Designing a minibinder against a RES domain-containing protein

The target was a RES domain-containing protein from Betaproteobacteria.

Target sequence: MRSWRIAIEDAALDRSCEGARKSGGHWHQEGCAALYAATTVELAVLETFVHTEGDDPSLVLVAIDLPDDPGLGVDMPAHCLPNGWDDLEDAGSAASFGTNFLKDCKHLYMRVPSVIVREGVNLVINPEHPAYEQVKFSILRSFSFDPRMFDRPSR

Starting binder sequence: SKADRVLRILLKAIVVYAALVRGGNDEDDDELYDELMREFNDAIDDGSISESDRRILRMVRDKIIKARRKS

Co-folded model of the target and the binder:
Amino acid sequence: MRSWRIAIEDAALDRSCEGARKSGGHWHQEGCAALYAATTVELAVLETFVHTEGDDPSLVLVAIDLPDDPGLGVDMPAHCLPNGWDDLEDAGSAASFGTNFLKDCKHLYMRVPSVIVREGVNLVINPEHPAYEQVKFSILRSFSFDPRMFDRPSR
Amino acid sequence: SKADRVLRILLKAIVVYAALVRGGNDEDDDELYDELMREFNDAIDDGSISESDRRILRMVRDKIIKARRKS
């Protein structure tokens, strides 16, 4: 299964997830390594757009290829998630939930709703799971925001 | 649907942002920017969207305004 990230070129192939461990994130607490990916390129672009502050980063499109074994993943639809999972200003409940997932280490990844587009699906991938060695990173191309990436709005 | 409305606004915002970052300043870009700002404000004021979606729309609107000031 192929998933997608947009990343700064200098760190794009870093499998250690040490940046995520130091900073924490929406689905994990500081001290826990996690890898985030989107299930579509469009969602990865949107996630990057919403969360970046800069206007001239050296970005690349990264493919994250996961093993096709369905037993490695678990679905976490909204009704399985704690209250406040979609709170962008207070990720405490989502981060605790995701940290428990990562520490249990039963699955390589979980499928979670996007906080930005609830019908969209993101992956939270566990770098400490034994099957992580089967996950492959590939830089496909440089990435920049371009008005022609999507259908132009009607004039 | 309401989710479709928010997504369409965000996708249009990416197009406008990309034009602003590359220095687009023609009349068509100004019209697209003004339309986008109206859509943001209308959606943000709509009592039926979720508070999480409202925060996302505000964050992205502010990003577009900041990019316009730089262009």
């Amino acid at each position: 299964m192929r998933s997608w990230r947009i990343a700064i070129e200098d760190a794009a192939l870093d499998r250690s997830c040490e940046g995520a461990r130091k900073s924490g994130g929406h689905w994990h607490q500081e001290g826990c390594a996690a890898l985030y990916a989107a299930t579509t390129v469009e969602l990865a672009v949107l996630e990057t757009f919403v969360h970046t502050e800069g206007d001239d980063p050296s970005l690349v499109l990264v493919a994250i290829d996961l093993p096709d074994d369905p037993g490695l993943g678990v679905d976490m639809p909204a009704h399985c998630l704690p209250n406040g999972w979609d709170d962008l200003e207070d990720a405490g409940s989502a981060a605790s939930f995701g940290t428990n997932f990562l520490k249990d280490c039963k699955h390589l990844y979980m499928r979670v709703p996007s906080v930005i587009v609830r019908e969209g699906v993101n992956l939270v991938i566990n770098p400490e799971h034994p099957a992580y060695e089967q996950v492959k990173f590939s830089i496909l191309r440089s990435f920049s925001f371009d008005p022609r990436m999507f259908d132009r709005p009607s004039r | 649907s309401k989710a479709d409305r928010v997504l369409r606004i965000l996708l249009k915002a990416i197009v406008v942002y990309a034009a602003l970052v590359r220095g687009g300043n023609d009349e068509d870009d100004d019209e697209l920017y003004d339309e986008l700002m109206r859509e943001f404000n209308d959606a943000i004021d709509d009592g039926s969207i979720s508070e999480s979606d409202r925060r996302i729309l505000r964050m992205v609107r502010d990003k577009i305004i900041k990019a316009r000031r730089k262009s």

Every structure and binding effect described here was inferred by computation rather than observed.

The first round changed the binder's Glu51 to Lys and Arg55 to Gln, both in helix 3. With these in place, the binder was predicted to outbind the starting design. Glu51 had made no steady contact, but Lys51 formed a salt bridge with the target's Asp87, formerly Arg55's partner. Gln55 hydrogen-bonded to the target's Asp87 and Leu88 backbone, and packed against Leu88 and Glu89. The pair seemed to suit this acidic loop, and the variant became the template.

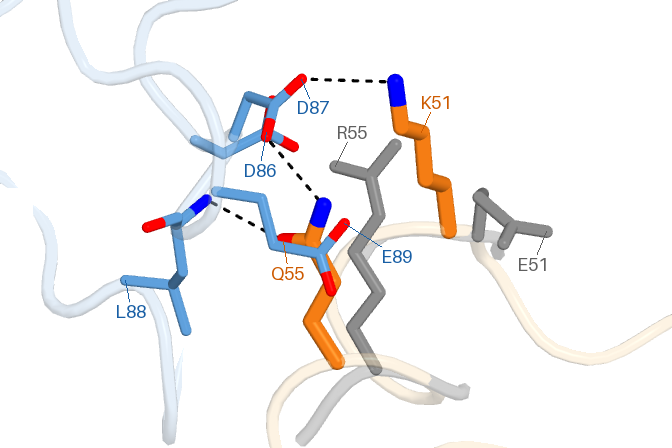
Arg55 to Gln and Glu51 to Lys beside target residues Asp86 to Glu89, with old side chains gray, new ones orange and the target blue. Only one of the repeated predictions is pictured each time, with dashes for its possible hydrogen bonds; only those that persist from model to model count as bonds in the text.

Next came Ala13 to Ile in helix 1 and Glu35 to Gln in helix 2. Predicted affinity fell far below the template's. Ala13 had rested on the target's Phe49, and Glu35 had paired with its Arg155. The variant had no reliable pose, so crowding and the lost charge both remained possible causes.

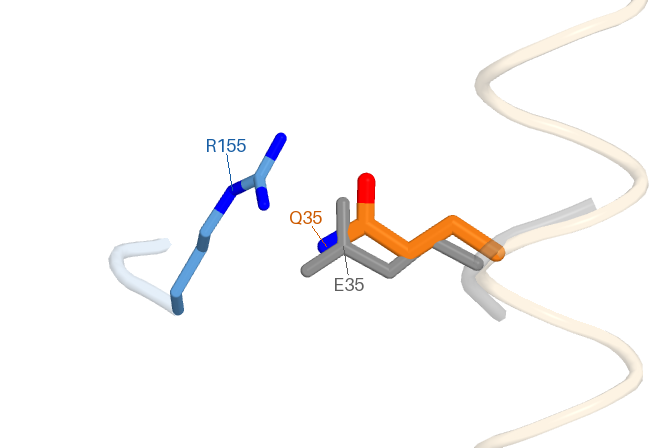
Glu35 to Gln near the target's Arg155, overlaid on the earlier pose.

For Lys12 to Thr in helix 1 with Ile64 to Trp in helix 3, modelled binding was much weaker. Lys12 had lain against the target's Pro153, while Ile64 only grazed its Phe49. The variant could not be confidently placed, and neither mutation could be singled out.

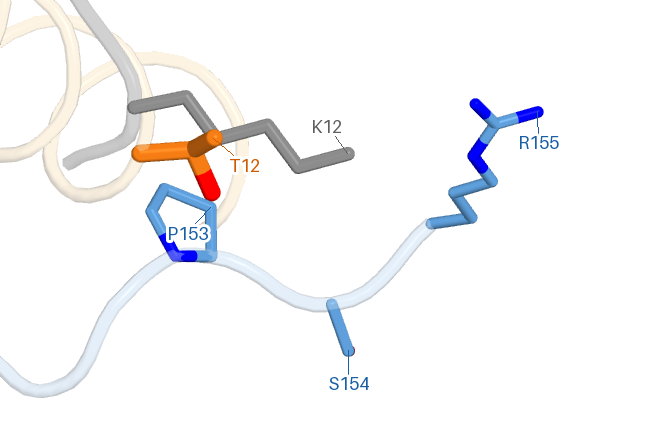
Lys12 to Thr near the target's Pro153, Ser154 and Arg155, overlaid on the earlier pose.

With Ile14 to Lys alone, the binder was predicted to fall far short of the template. This helix 1 residue had packed against the target's Phe49 and Phe150, and no convincing pose emerged without it. Burying a charge among those rings was probably too costly.

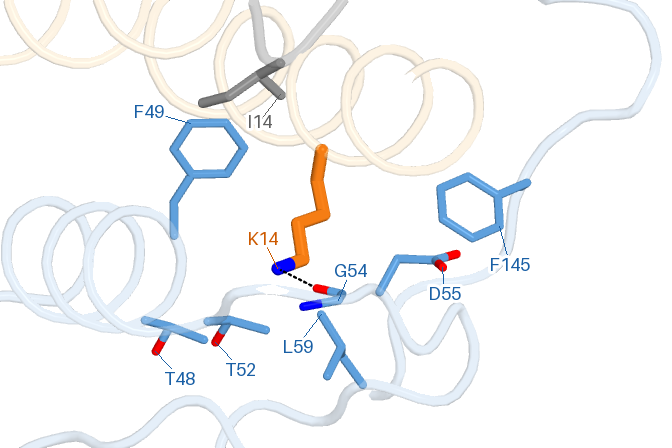
Ile14 to Lys, with target residues including Phe49 and Phe145.

Val21 to Arg, further along helix 1, raised predicted affinity. Valine had hardly reached the target's Asp55. Arginine hydrogen-bonded to the target's Gly54 and Asp55 backbone and formed a salt bridge with Asp56, while the binder's Lys70 gained one with Asp55. A long, positive side chain apparently suited this acidic edge, and it joined the template.

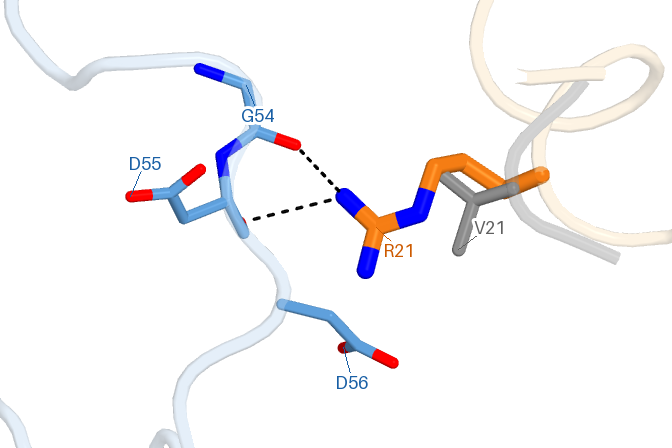
Val21 to Arg beside the target's Gly54, Asp55 and Asp56.

The next variant carried Arg58 to Tyr and Lys63 to Ala in helix 3, and its computed binding was far weaker. Arg58 had only brushed the target's Glu89, but Lys63 had packed on its Phe49 and hydrogen-bonded to the backbone of Phe49 and Thr52. No dependable pose remained. Losing lysine seemed the likelier cause, though it was not tested alone.

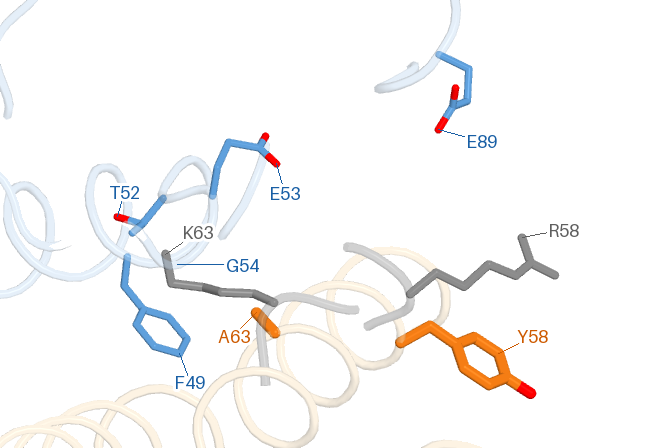
Lys63 to Ala and Arg58 to Tyr, with target residues including Phe49, Thr52 and Glu89.

With Ile64 to Thr and Lys66 to Leu, also in helix 3, the binder was expected to underperform the template badly. Neither new residue held a contact, so a light touch on the target's Phe49 and Lys66's salt bridge to its Glu53 both disappeared. The binder's Arg21 also lost a backbone hydrogen bond, suggesting wider loosening.

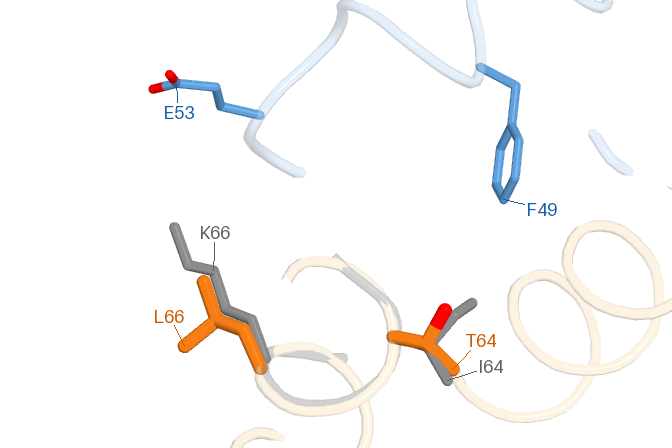
Lys66 to Leu and Ile64 to Thr near the target's Phe49 and Glu53.

Ile14 to Met and Val15 to Arg, in helix 1, sent predicted affinity up. Methionine kept isoleucine's contacts with the target's Phe49 and Phe150 and added Leu46 and Phe145, as a flexible hydrophobic chain might. Position 15 traded the target's Phe150 for packing on Pro147 and a salt bridge to Asp151. Either could have helped, and both entered the template.

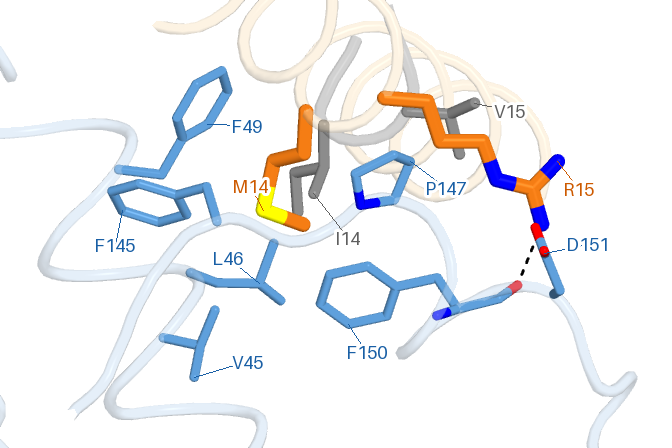
Ile14 to Met and Val15 to Arg, with target residues including Leu46, Phe49, Phe145, Pro147, Phe150 and Asp151.

For Asp62 to Lys in helix 3, modelled binding was stronger than the template's. Neither residue touched the target steadily. The binder's Met59 gained packing on the target's Val50, but its Leu11 lost Phe150 and its Arg15 lost the salt bridge. These contacts did not clearly explain the gain, although added positive charge may have suited the target's acidic loops. The mutation was kept.

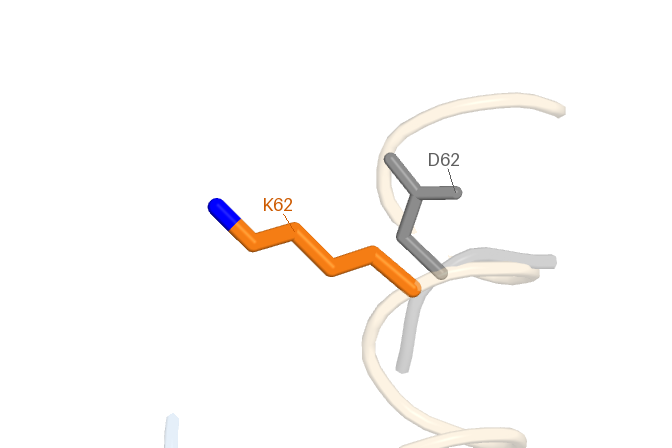
Asp62 to Lys, with no target residue close enough to draw.

With Glu39 to Gln in helix 2 and Ser50 to Thr in a loop, the binder was predicted to roughly match the template. Neither position made a lasting contact before or after, and the template stayed as it was.

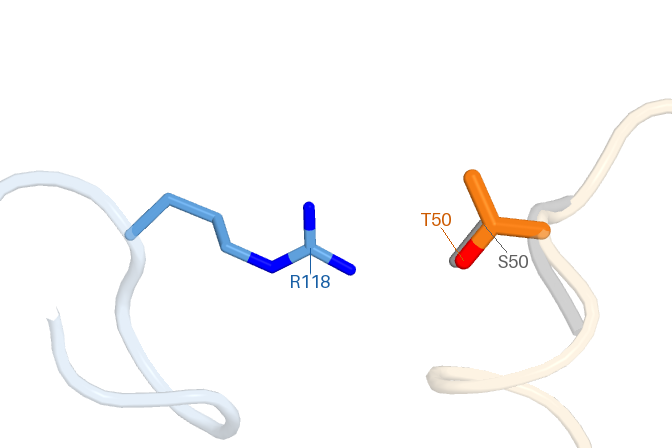
Ser50 to Thr near the target's Arg118.

Arg22 to Tyr in helix 1, together with Lys51 to Tyr, lowered predicted affinity. Position 22 shifted from the target's Pro147 to Phe145 and Asp146, while Tyr51 merely skimmed its Asp87 and Glu89. The new packing may not have repaid the lost salt bridge to Asp87.

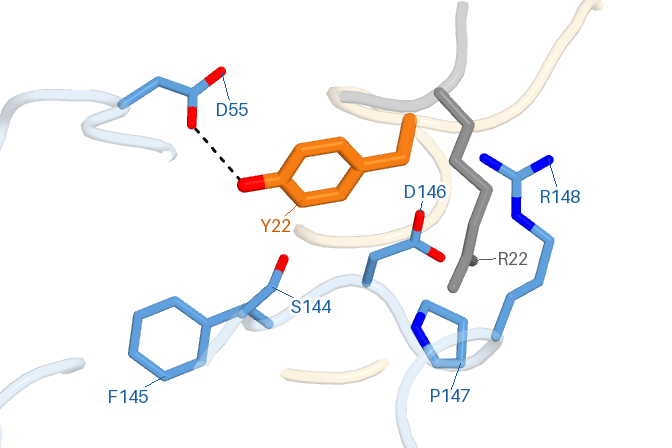
Arg22 to Tyr beside target residues including Phe145, Asp146 and Pro147.

The Ala18 to Phe variant, altered in helix 1, had far weaker computed binding. Alanine had touched the target's Pro147, and phenylalanine added Phe145 and Asp146. Yet the binder's Tyr17 lost the target's Phe145, and its Ile56 and Met59 both lost Val50. The ring probably wedged the binder away from its seat.

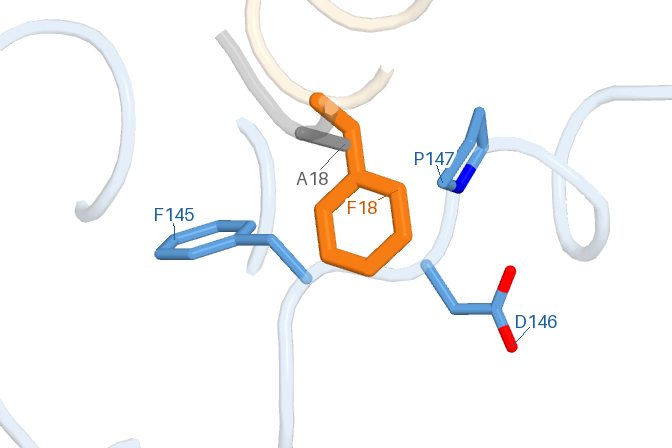
Ala18 to Phe against the target's Phe145, Asp146 and Pro147.

With Arg22 to Gln and Gln55 to Lys, the binder was predicted to trail the template. Position 22 still packed on the target's Pro147. Lys55 kept the packing on its Leu88 and Glu89 but lost both hydrogen bonds, hinting that positive charge was no substitute for glutamine's amide.

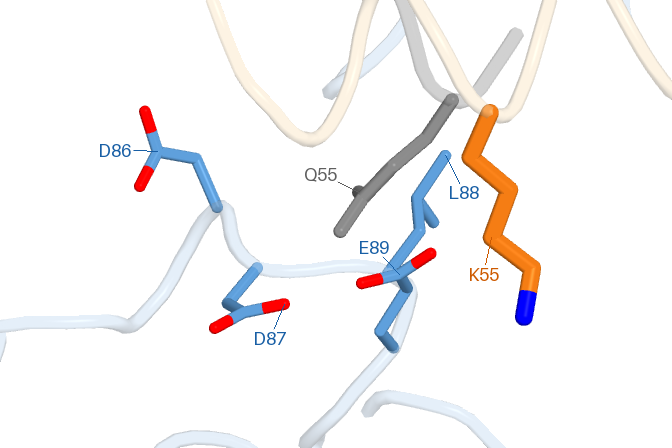
Gln55 to Lys beside target residues Asp86 to Glu89.

Ser48 to Glu, in a binder loop, left predicted affinity about level. Neither side chain engaged the target steadily, and the mutation was not retained.

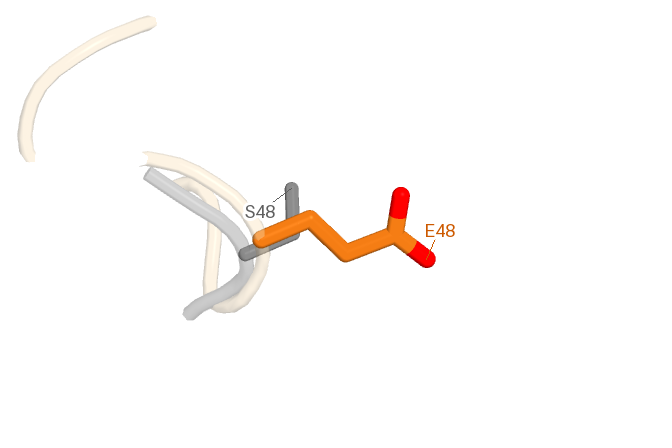
Ser48 to Glu, with no target residue near enough to show.

For Arg21 to Met with Gln55 to Asp, modelled binding was much weaker. Arg21 no longer had a steady contact in this template, and methionine just grazed the target's Asp55. At binder position 55, aspartate gave up the hydrogen bonds and put negative charge near the target's Asp87 and Glu89, making repulsion a plausible cause.

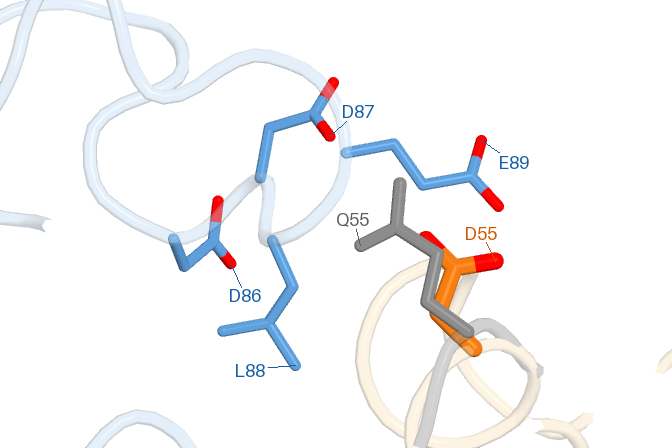
Gln55 to Asp beside target residues Asp86 to Glu89.

With Leu7 to Met in helix 1, the binder was expected to perform about like the template. Light contact with the target's Leu46 and Val117 became firmer packing on Leu46, without evident benefit, so leucine stayed.

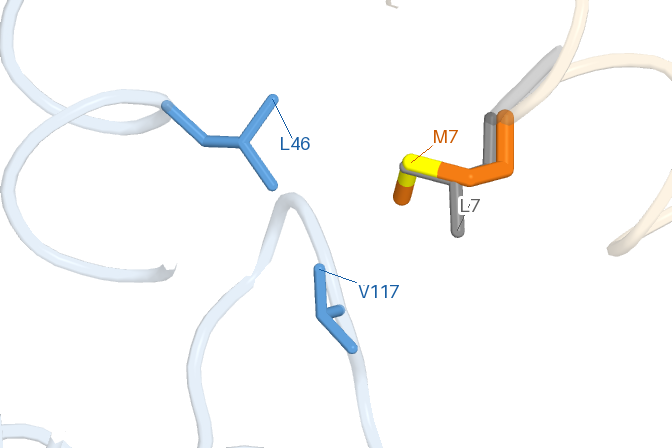
Leu7 to Met near the target's Leu46 and Val117.

Gln55 to Tyr, on its own, reduced predicted affinity. Tyrosine still packed on the target's Leu88 and Glu89 but made neither of glutamine's hydrogen bonds. This was the cleanest suggestion that those bonds mattered.

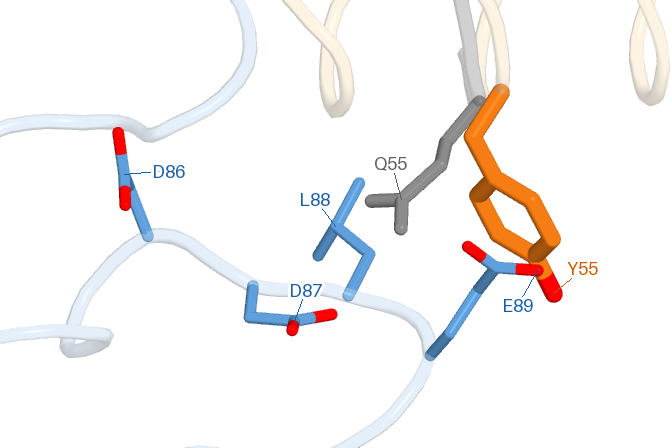
Gln55 to Tyr beside target residues Asp86 to Glu89.

The variant with Ser52 to Leu and Gln55 to Glu, in helix 3, had far weaker computed binding. Serine had packed on the target's Asp86 and hydrogen-bonded to Arg118, whereas leucine leaned on Leu88 and Val115. Glu55 lost glutamine's hydrogen bonds and faced the like charge of the target's Glu89, and the binder's Lys51 lost its salt bridge. Both mutations may have disrupted this polar network.

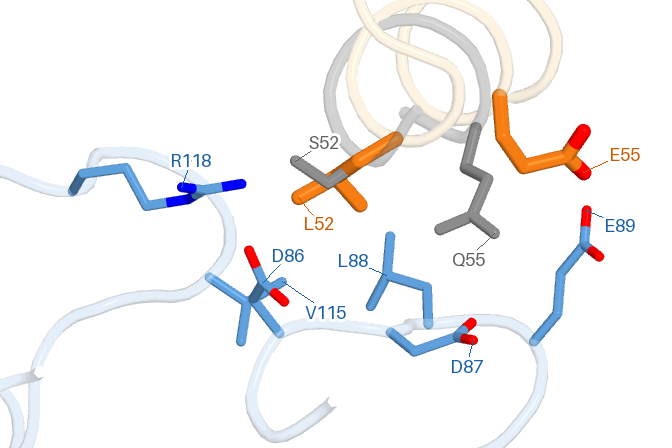
Ser52 to Leu and Gln55 to Glu, with target residues including Asp86, Glu89, Val115 and Arg118.

With Ala13 to Met and Lys63 to Leu, the binder was predicted to lag far behind the template. Both original residues had packed on the target's Phe49, and Lys63 had also hydrogen-bonded to its Thr52 backbone. No trustworthy pose emerged, echoing the earlier mutations at these positions, although neither was ever changed alone.

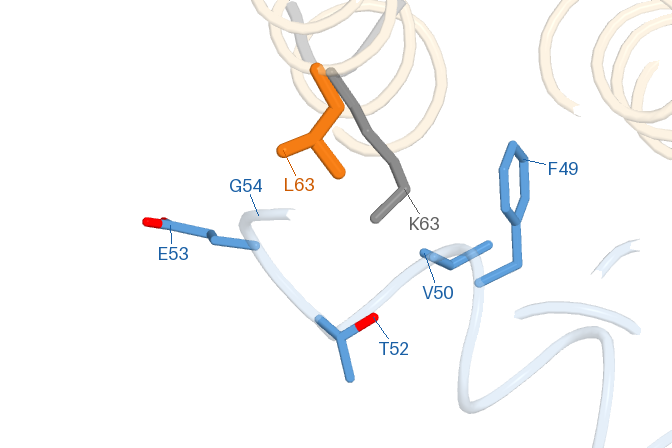
Lys63 to Leu near target residues including Phe49 and Thr52, overlaid on the earlier pose.

The best design overall therefore carried Ile14 to Met, Val15 to Arg, Val21 to Arg, Glu51 to Lys, Arg55 to Gln and Asp62 to Lys. It had a confidently modelled interface and was predicted to bind far better than the starting design.

Final binder sequence: SKADRVLRILLKAMRVYAALRRGGNDEDDDELYDELMREFNDAIDDGSISKSDRQILRMVRKKIIKARRKS

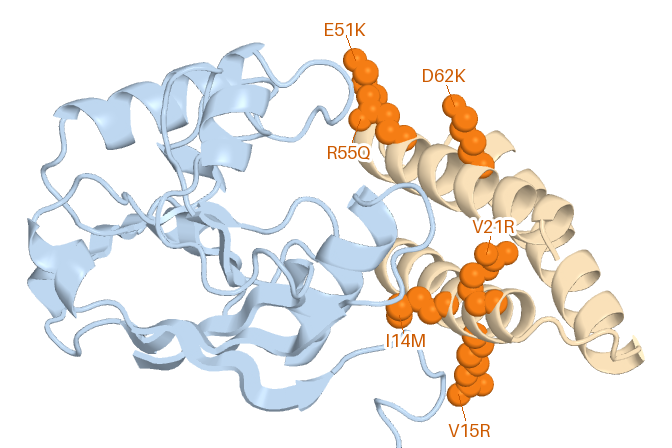
The final complex, with the target pale blue, the binder pale orange and side chains that differ from the start as orange spheres.

For this target, the predictions favored hydrophobic packing flanked by polar contacts. The binder's Met14 and Tyr17 covered the target's Phe49 and Phe145, while its Ile56, Met59 and Val60 gathered around the target's Val50. Alanine suited binder position 18, and probably 13. Along the target's acidic loop, the predictions favored Lys51 for its salt bridge and Ser52 and Gln55 for their hydrogen bonds, with Lys63 reaching the target's Thr52 backbone elsewhere. Positive residues at binder positions 21 and 62 also helped, despite lacking steady contacts in the final model. The predictions argued against a charge at binder position 14, bulk at 18, replacing Lys63, and giving up glutamine at 55, especially for an acid.